# Substitutions in a nanobody against a PRD domain-containing protein

The target was a PRD domain-containing protein: MNDMGEQVTEIGELADRMLAQVYALLSEHHIIPNAVQEQMLTSHVRAMAHRSVTGEPLPEVDASLFDEISAESMALARDIVAAFGNLPEEEAWLLSVHFEVAKDNL

The starting binder was this nanobody, numbered sequentially rather than by an antibody scheme: EVQLVESGGGLVQPGGSLTLSCAASGFTVELSFMAWYRQAPGKKRELVAAILSSRYTLYMDSVKGRFTISRDNAKNSVYLQMNSLRAEDTAVYYCARQEYDLVALASWGQGTLVTVSS

Here is the predicted structure of the unmutated complex.
């Protein structure tokens, strides 16, 4: 019970810190998610935080799906994954999608 | 209450074409990451294509240049145009709604069978 409550608090705090870093990075690069994209990005970063804290493995994902992601979006995603410190490279592939779709917003 | 109904599967010769359709209800296709998956006998279900915005689509390597995912927001529908079909494309194809990424929880339908055979 205490361990589970401690993890929930830890996951939430990590997600909030990483979201702040994500939005700072996106703002610096003039990427502005719309409201729906913000909700999806928030849910994704919370899932990353959950995997970071609990050690839950990332499901298998095909690298070829991400060949069309821009170098910019991938580089930003890799920076965030590096900041987590304990997540695999594949986390950057999944995160980069959220940055890429937001680049076309006005 | 979420429903996804796939159609358009069938038997086709190698080099042929098919268009798969997915009619969605209970949610708005435009506001979702939509995808097509396929599962061949004895294989894991794999993501084939995804449409993430009006301008952004992703494809697995083996279907790039042959398959095109699209959507019609007015009809709340998603399509998969499959050209230059090969025997290895034989599978049950499923339309899916992704909740917030390409590996997260998905809703999908019953599937439509595509058989590519001489």
């Amino acid at each position: 019970m205490n361990d589970m409550g401690e993890q929930v608090t830890e996951i939430g705090e990590l997600a909030d810190r990483m979201l702040a870093q994500v939005y700072a990075l996106l703002s610096e690069h003039h990427i502005i998610p719309n409201a729906v994209q913000e909700q999806m990005l928030t849910s994704h970063v919370r899932a990353m935080a959950h995997r970071s804290v609990t050690g839950e493995p990332l499901p298998e994902v095909d690298a070829s799906l991400f060949d069309e992601i821009s170098a910019e979006s991938m580089a930003l995603a890799r920076d965030i994954v590096a900041a987590f410190g304990n997540l695999p490279e594949e986390e950057a592939w999944l995160l980069s999608v959220h940055f890429e779709v937001a680049k076309d917003n006005l | 209450e979420v429903q996804l109904v796939e159609s358009g599967g069938g038997l086709v010769q190698p080099g042929g074409s098919l268009t798969l359709s997915c009619a969605a209800s209970g949610f708005t296709v435009e506001l979702s990451f939509m995808a097509w998956y396929r599962q061949a006998p004895g294989k894991k279900r794999e993501l084939v294509a995804a449409i993430l915005s009006s301008r952004y689509t992703l494809y697995m390597d083996s279907v790039k240049g042959r398959f095109t995912i699209s959507r019609d927001n007015a009809k709340n529908s998603v399509y998969l145009q499959m050209n230059s079909l090969r025997a290895e494309d034989t599978a049950v194809y499923y339309c899916a709604r992704q909740e917030y990424d390409l590996v997260a929880l998905a809703s999908w339908g019953q599937g439509t069978l595509v058989t590519v055979s001489s």

All structures and binding effects described here were predicted by computation, and none was measured.

Round 1. Q98L, in CDR3 of the starting binder, was predicted to boost binding greatly, and this variant became the incumbent, the design on which further substitutions were made. Neither Gln98 nor Leu98 kept a steady contact with the target, so the contacts did not explain the gain. Replacing a polar amide with a hydrophobic side chain may have helped to organize the loop from within.

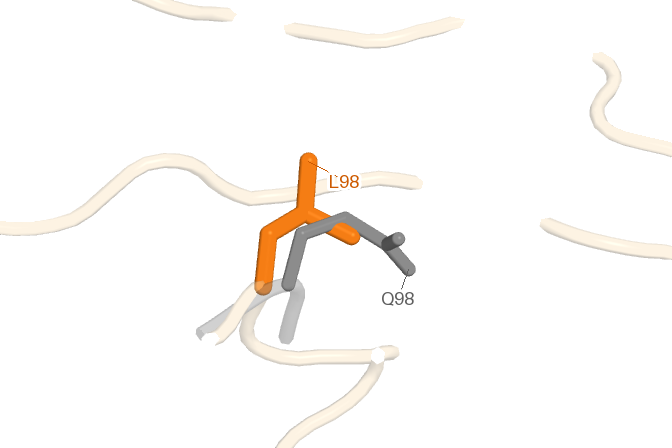
Q98L, with no target residue near enough to draw; close-ups show the old side chain in gray, the new one in orange and target residues in blue. Here and below, any dashes link polar atoms that lie close in one sampled model; only those that persist from model to model count as bonds in the text.

Round 2. With L102M in CDR3, the modelled interface deteriorated sharply, and the incumbent was kept. Leu102 had rested against the target's Phe66, whereas the methionine variant could not be placed reliably on the target. A branched leucine probably fitted this aromatic surface better than a longer, more flexible chain.

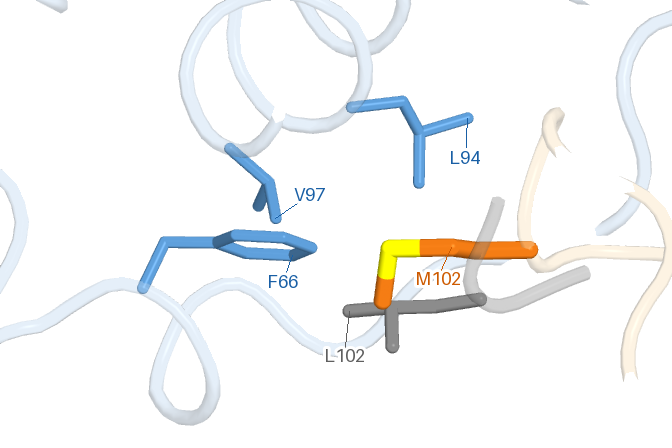
L102M, with the target's Phe66, Leu94 and Val97.

Round 3. The paired CDR3 substitutions Y100L and L102I were predicted to be strongly deleterious, and neither was retained. Tyr100 had lain against the target's Met40, Ser43, His44 and Ala47 and made a backbone hydrogen bond with its His98, while Leu102 had met its Phe66. The variant had no dependable binding orientation. Losing the broad aromatic ring or moving the branch point at position 102 could each have spoiled the fit, but their effects were not separated.

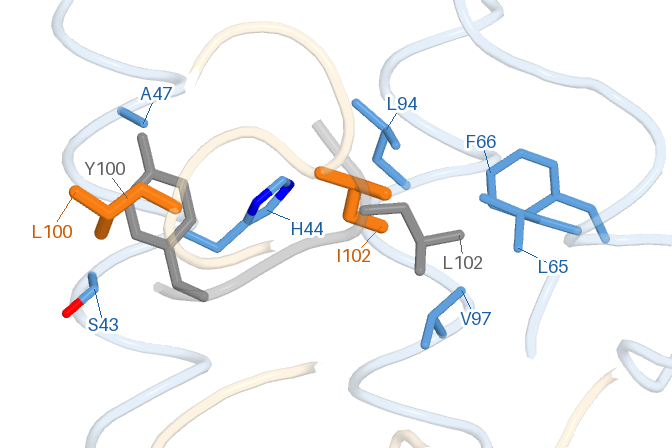
Y100L and L102I, with target residues including Ser43, His44, Ala47 and Phe66.

Round 4. E99V, also in CDR3, greatly reduced predicted binding and was dropped. Glu99 had only grazed the target's Met40, yet with valine the arrangement of the complex became uncertain. So slight a contact did not account for the loss. The glutamate may have supported the shape of the loop or its charge balance.

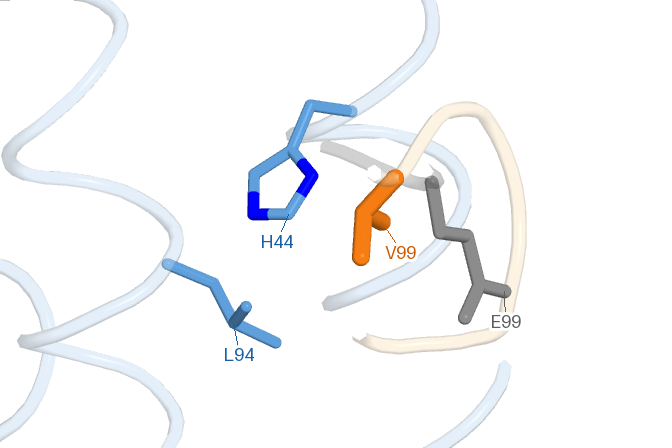
E99V, with the old binder laid onto the new pose and the target's His44 and Leu94 drawn.

Round 5. Y56F in CDR2 improved the modelled interface and joined Q98L in the incumbent. Phe56 sat against the target's Ile69, Glu100 and Val101, just as Tyr56 had. Since only the hydroxyl was removed, a plausible reading was that the ring supplied the useful packing, while the hydroxyl gained too little there to repay its partial removal from water.

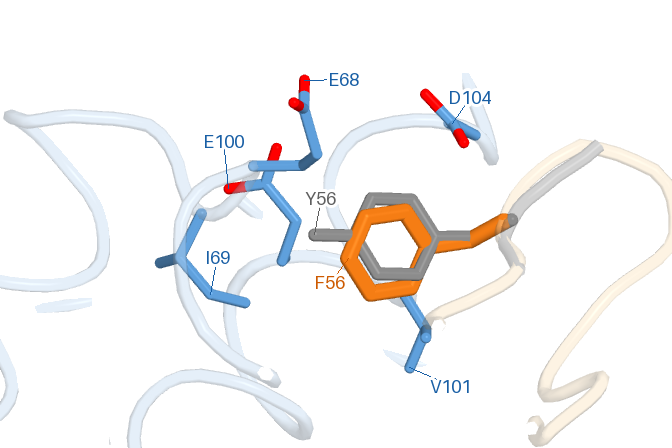
Y56F, with the target's Glu68, Ile69, Glu100, Val101 and Asp104.

Round 6. L58Y in CDR2 was predicted to diminish binding severely, so Leu58 stayed. The leucine had lightly touched the target's Leu65 and Val97. Tyrosine packed more fully against Leu65, but the binder shifted. Its Phe33 gained contact with target Val97, while its framework lost the salt bridge from Lys44 to target Glu60, along with the packing and backbone hydrogen bond between Asp61 and target Ser64. The larger ring appeared to fit only at the expense of interactions elsewhere.

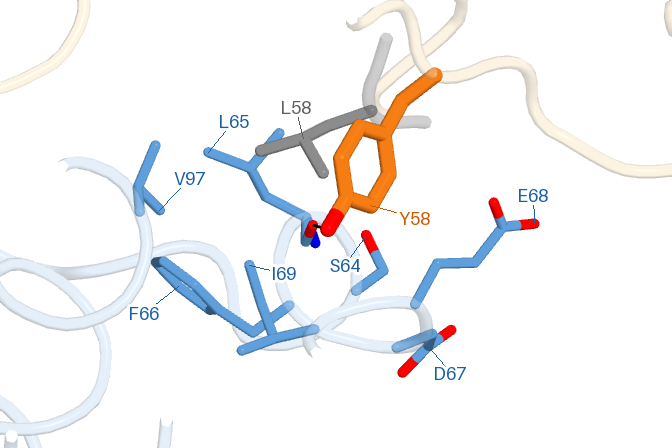
L58Y, with target residues including Ser64, Leu65 and Val97.

Round 7. When S53D was combined with F56Y in CDR2, predicted binding was reduced, and the incumbent stood. Ser53 had made marginal contact with the target's Asp104, and Asp53 only brushed its Gln37 and Val101. Tyr56 formed hydrogen bonds to target Glu100 and Asp104 and packed against both and against Val101, but lacked the contact Phe56 had made with Ile69. The new hydrogen bonds thus brought no net benefit to the pair. Given round 5, the return to tyrosine could have explained the decline, leaving the effect of aspartate unclear.

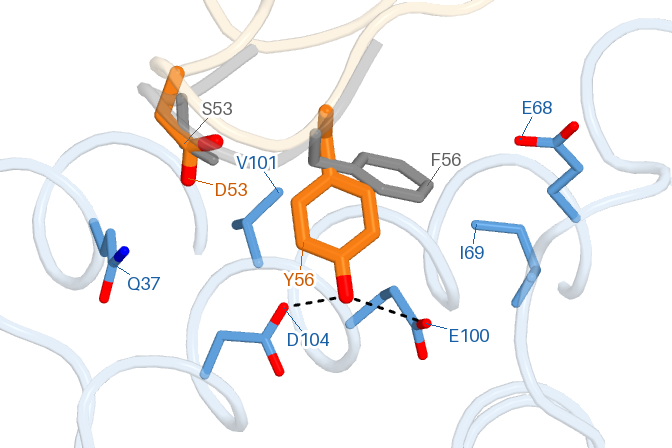
S53D and F56Y, with target residues including Gln37, Ile69, Glu100 and Asp104.

Round 8. S53K alone caused the modelled interface to deteriorate greatly and was not kept. The serine's glancing contact with target Asp104 gave way to an equally faint one between lysine and target Asn105, and the binder's Arg55 stopped packing against Asp104. A long, positive side chain so near Arg55 may have disturbed CDR2 without finding a partner of its own, although these small contact changes left the cause uncertain.

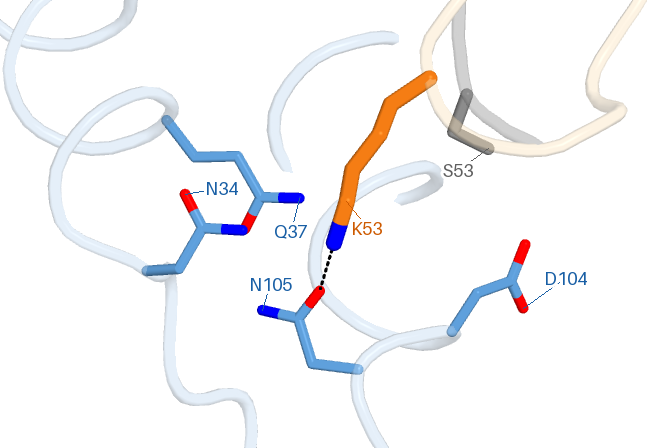
S53K, with the target's Asn34, Gln37, Asp104 and Asn105.

Round 9. The CDR1 substitution L31K was predicted to be roughly neutral, and the incumbent retained leucine. Leu31 had been just within reach of the target's Val36 and Met40, and Lys31 settled against Val36. The closer contact brought no evident advantage, as might be expected at the edge of an interface, where a charged tip can stay in water.

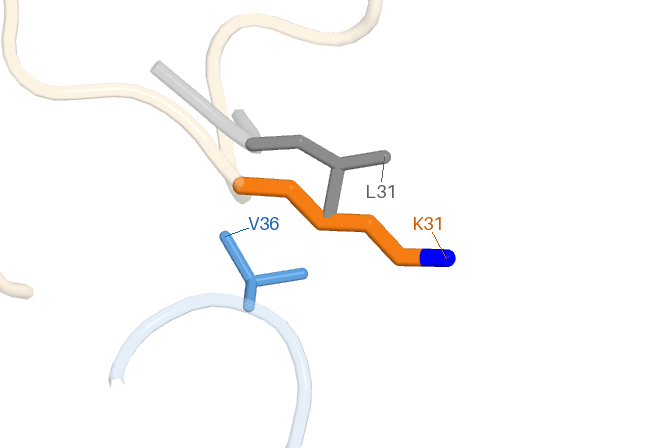
L31K, with the target's Val36.

Round 10. D101Q in CDR3 was predicted to be highly deleterious and was discarded. Asp101 had packed against the target's His44 and formed a hydrogen bond with it, but no reliable complex emerged with glutamine. The substitution both lengthened the side chain and removed its charge, which suggested that a short carboxylate was particularly well matched to this histidine.

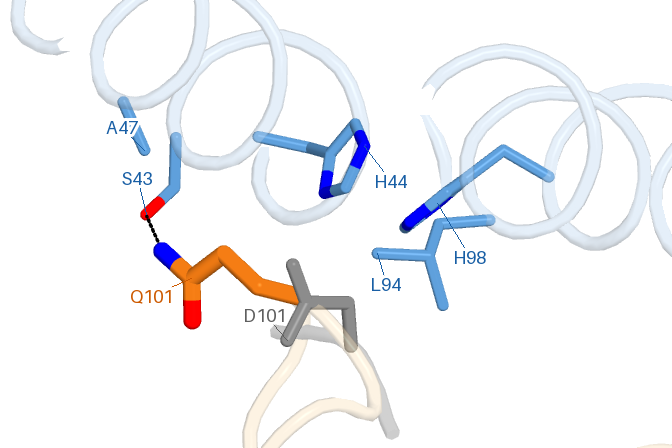
D101Q, with the target's Ser43, His44, Ala47, Leu94 and His98.

Round 11. Together, F56L in CDR2 and V103G in CDR3 reduced predicted binding, and neither was carried forward. Leu56 still reached the target's Ile69 and Glu100 but no longer its Val101. Val103 had covered the target's Pro59, Val61 and Leu94, whereas glycine made no lasting contact. The binder's Leu31, Phe33 and Ser53 gained packing against target Val36, Val97 and Val101, respectively, but the framework links from Lys44 to target Glu60 and from Asp61 to target Ser64 were lost. Both substitutions removed hydrophobic surface, a likely cost that could not be assigned to either alone.

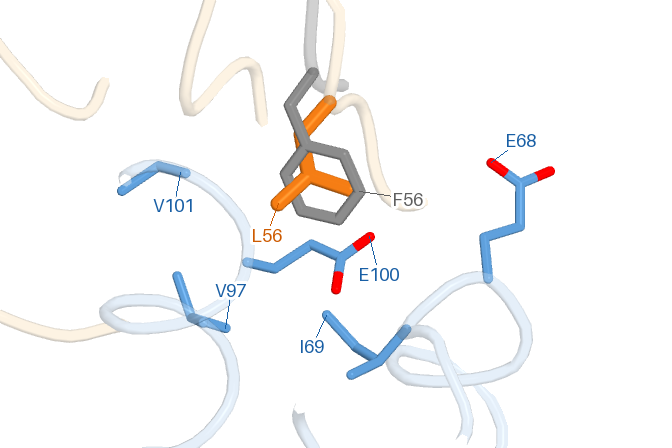
F56L, with the target's Glu68, Ile69, Val97, Glu100 and Val101.

Round 12. With L31S in CDR1, predicted binding was essentially unchanged, and the incumbent remained in place. Serine lay against the target's Val36, where leucine had only skimmed Val36 and Met40. Hydrophobic, charged and small polar side chains had now fared alike, implying that position 31 contributed little.

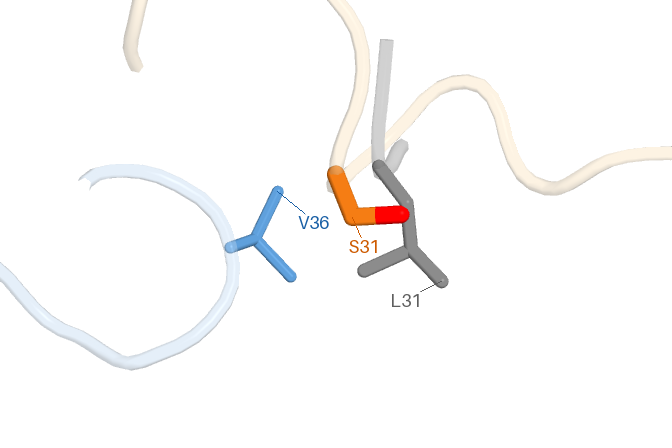
L31S, with the target's Val36.

Round 13. D101T in CDR3 was predicted to diminish binding greatly, so aspartate was retained. Threonine still packed against the target's His44 but made no hydrogen bond to it. Elsewhere, the binder's Ser53 gained contact with target Val101, and its Asp61 lost the backbone hydrogen bond with target Ser64. Taken with round 10, this suggested that touching His44 was not enough, and that the charge or hydrogen-bonding geometry of aspartate mattered.

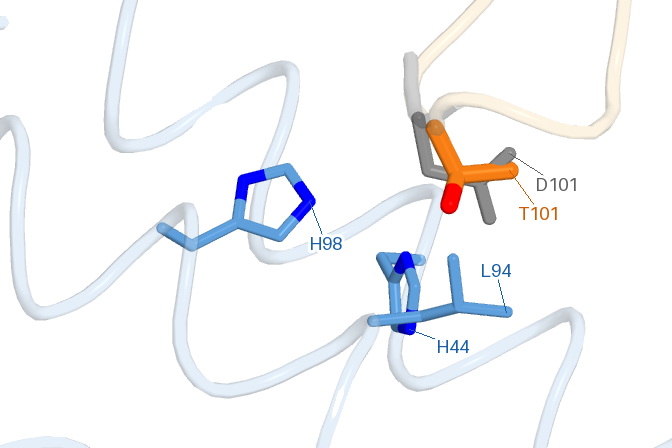
D101T, with the target's His44, Leu94 and His98.

Round 14. After F56N in CDR2, the modelled interface deteriorated severely, and the substitution was rejected. Phe56 had spanned the target's Ile69, Glu100 and Val101, while the asparagine variant could not be positioned with confidence. A short, polar amide probably offered too little nonpolar surface and too little reach to replace the ring.

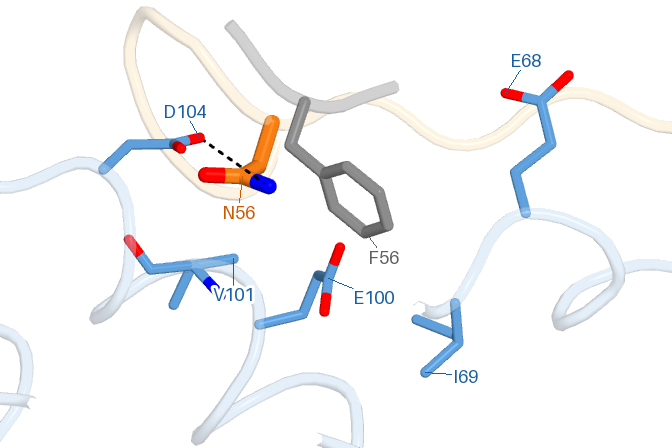
F56N, with the target's Glu68, Ile69, Glu100, Val101 and Asp104.

Round 15. F56R, at the same position, was predicted to be about neutral and did not displace the incumbent. Arginine gave up the ring's contacts with target Ile69 and Val101, but stayed against Glu100 and formed salt bridges to Glu100 and Asp104. The binder's Ser54 gained packing against target Val101 and a hydrogen bond to Asp104, while its Arg55 lost contact with that aspartate. Charge pairing and the help from Ser54 seemed to offset the lost hydrophobic packing.

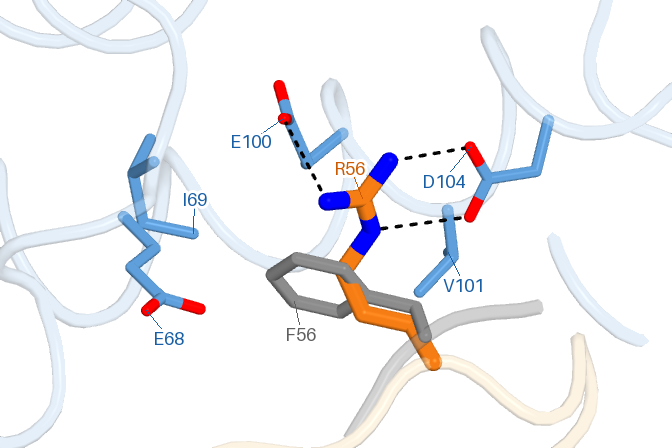
F56R, with the target's Glu68, Ile69, Glu100, Val101 and Asp104.

Round 16. F33M in CDR1 and S53E in CDR2 were together predicted to be beneficial, and both entered the incumbent. Met33 rested against the target's Met40, as Phe33 had. Where Ser53 had scarcely reached target Asp104, Glu53 packed against target Val36 and Gln37 and formed a hydrogen bond to Gln37. Glutamate's extra length may have allowed a bond that aspartate missed in round 7, but neither substitution was tested alone, so the gain belonged to the pair. The binder's Arg55 again lost its packing against Asp104, making that loss an unlikely sole explanation for round 8.

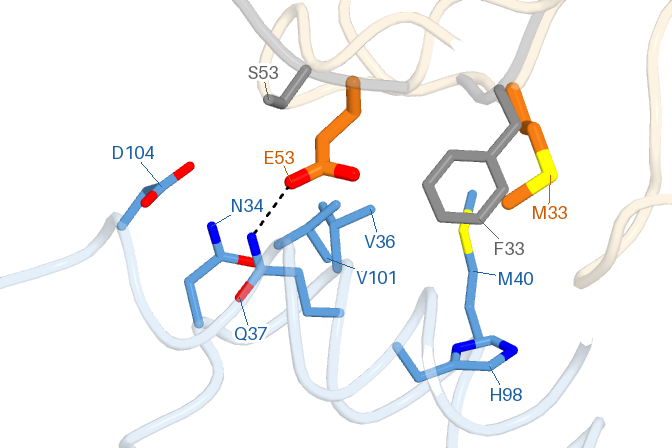
F33M and S53E, with target residues including Val36, Gln37, Met40 and Asp104.

The best design overall carried F33M, S53E, Y56F and Q98L. Its predicted binding was greatly improved over the start, and its interface was modelled with confidence. Its sequence was: EVQLVESGGGLVQPGGSLTLSCAASGFTVELSMMAWYRQAPGKKRELVAAILESRFTLYMDSVKGRFTISRDNAKNSVYLQMNSLRAEDTAVYYCARLEYDLVALASWGQGTLVTVSS

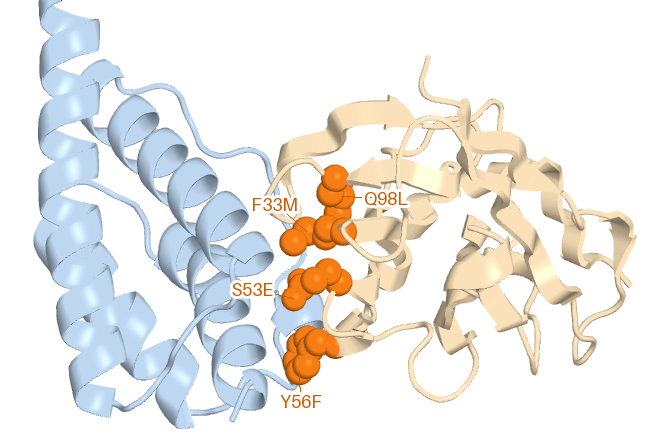
The whole final complex, with the target in pale blue, the binder in pale orange and the side chains that differ from the start as orange spheres.

In a binder for this target, the predictions favored above all a closely fitted CDR3. Aromatic Tyr100 lay across the target's helical surface from Met40 to Ala47, and short, acidic Asp101 bonded to its His44. Leu102 met the target's Phe66, and Val103 met its Pro59 and Leu94. The evidence was most direct for Asp101 and Leu102, since positions 100 and 103 were changed only alongside others. In the same loop, leucine was strongly preferred to glutamine at 98, and glutamate to valine at 99, despite little or no target contact.

Outside CDR3, the predictions favored phenylalanine at binder position 56, against the target's Ile69, Glu100 and Val101, with arginine a comparable alternative that paired with the nearby acids. They also favored Met33 and Glu53 as a pair, facing the target's Met40 and Gln37, while position 31 tolerated each side chain tried. The framework, which was never substituted, completed the modelled interface: Lys44 and Lys64 formed salt bridges with target Glu60 and Asp67, respectively, Leu47 met target Leu65, and Asp61 met target Ser64. The predictions argued against lysine at binder position 53, asparagine at 56, a bulky tyrosine at 58, uncharged glutamine or threonine at 101, and methionine at 102.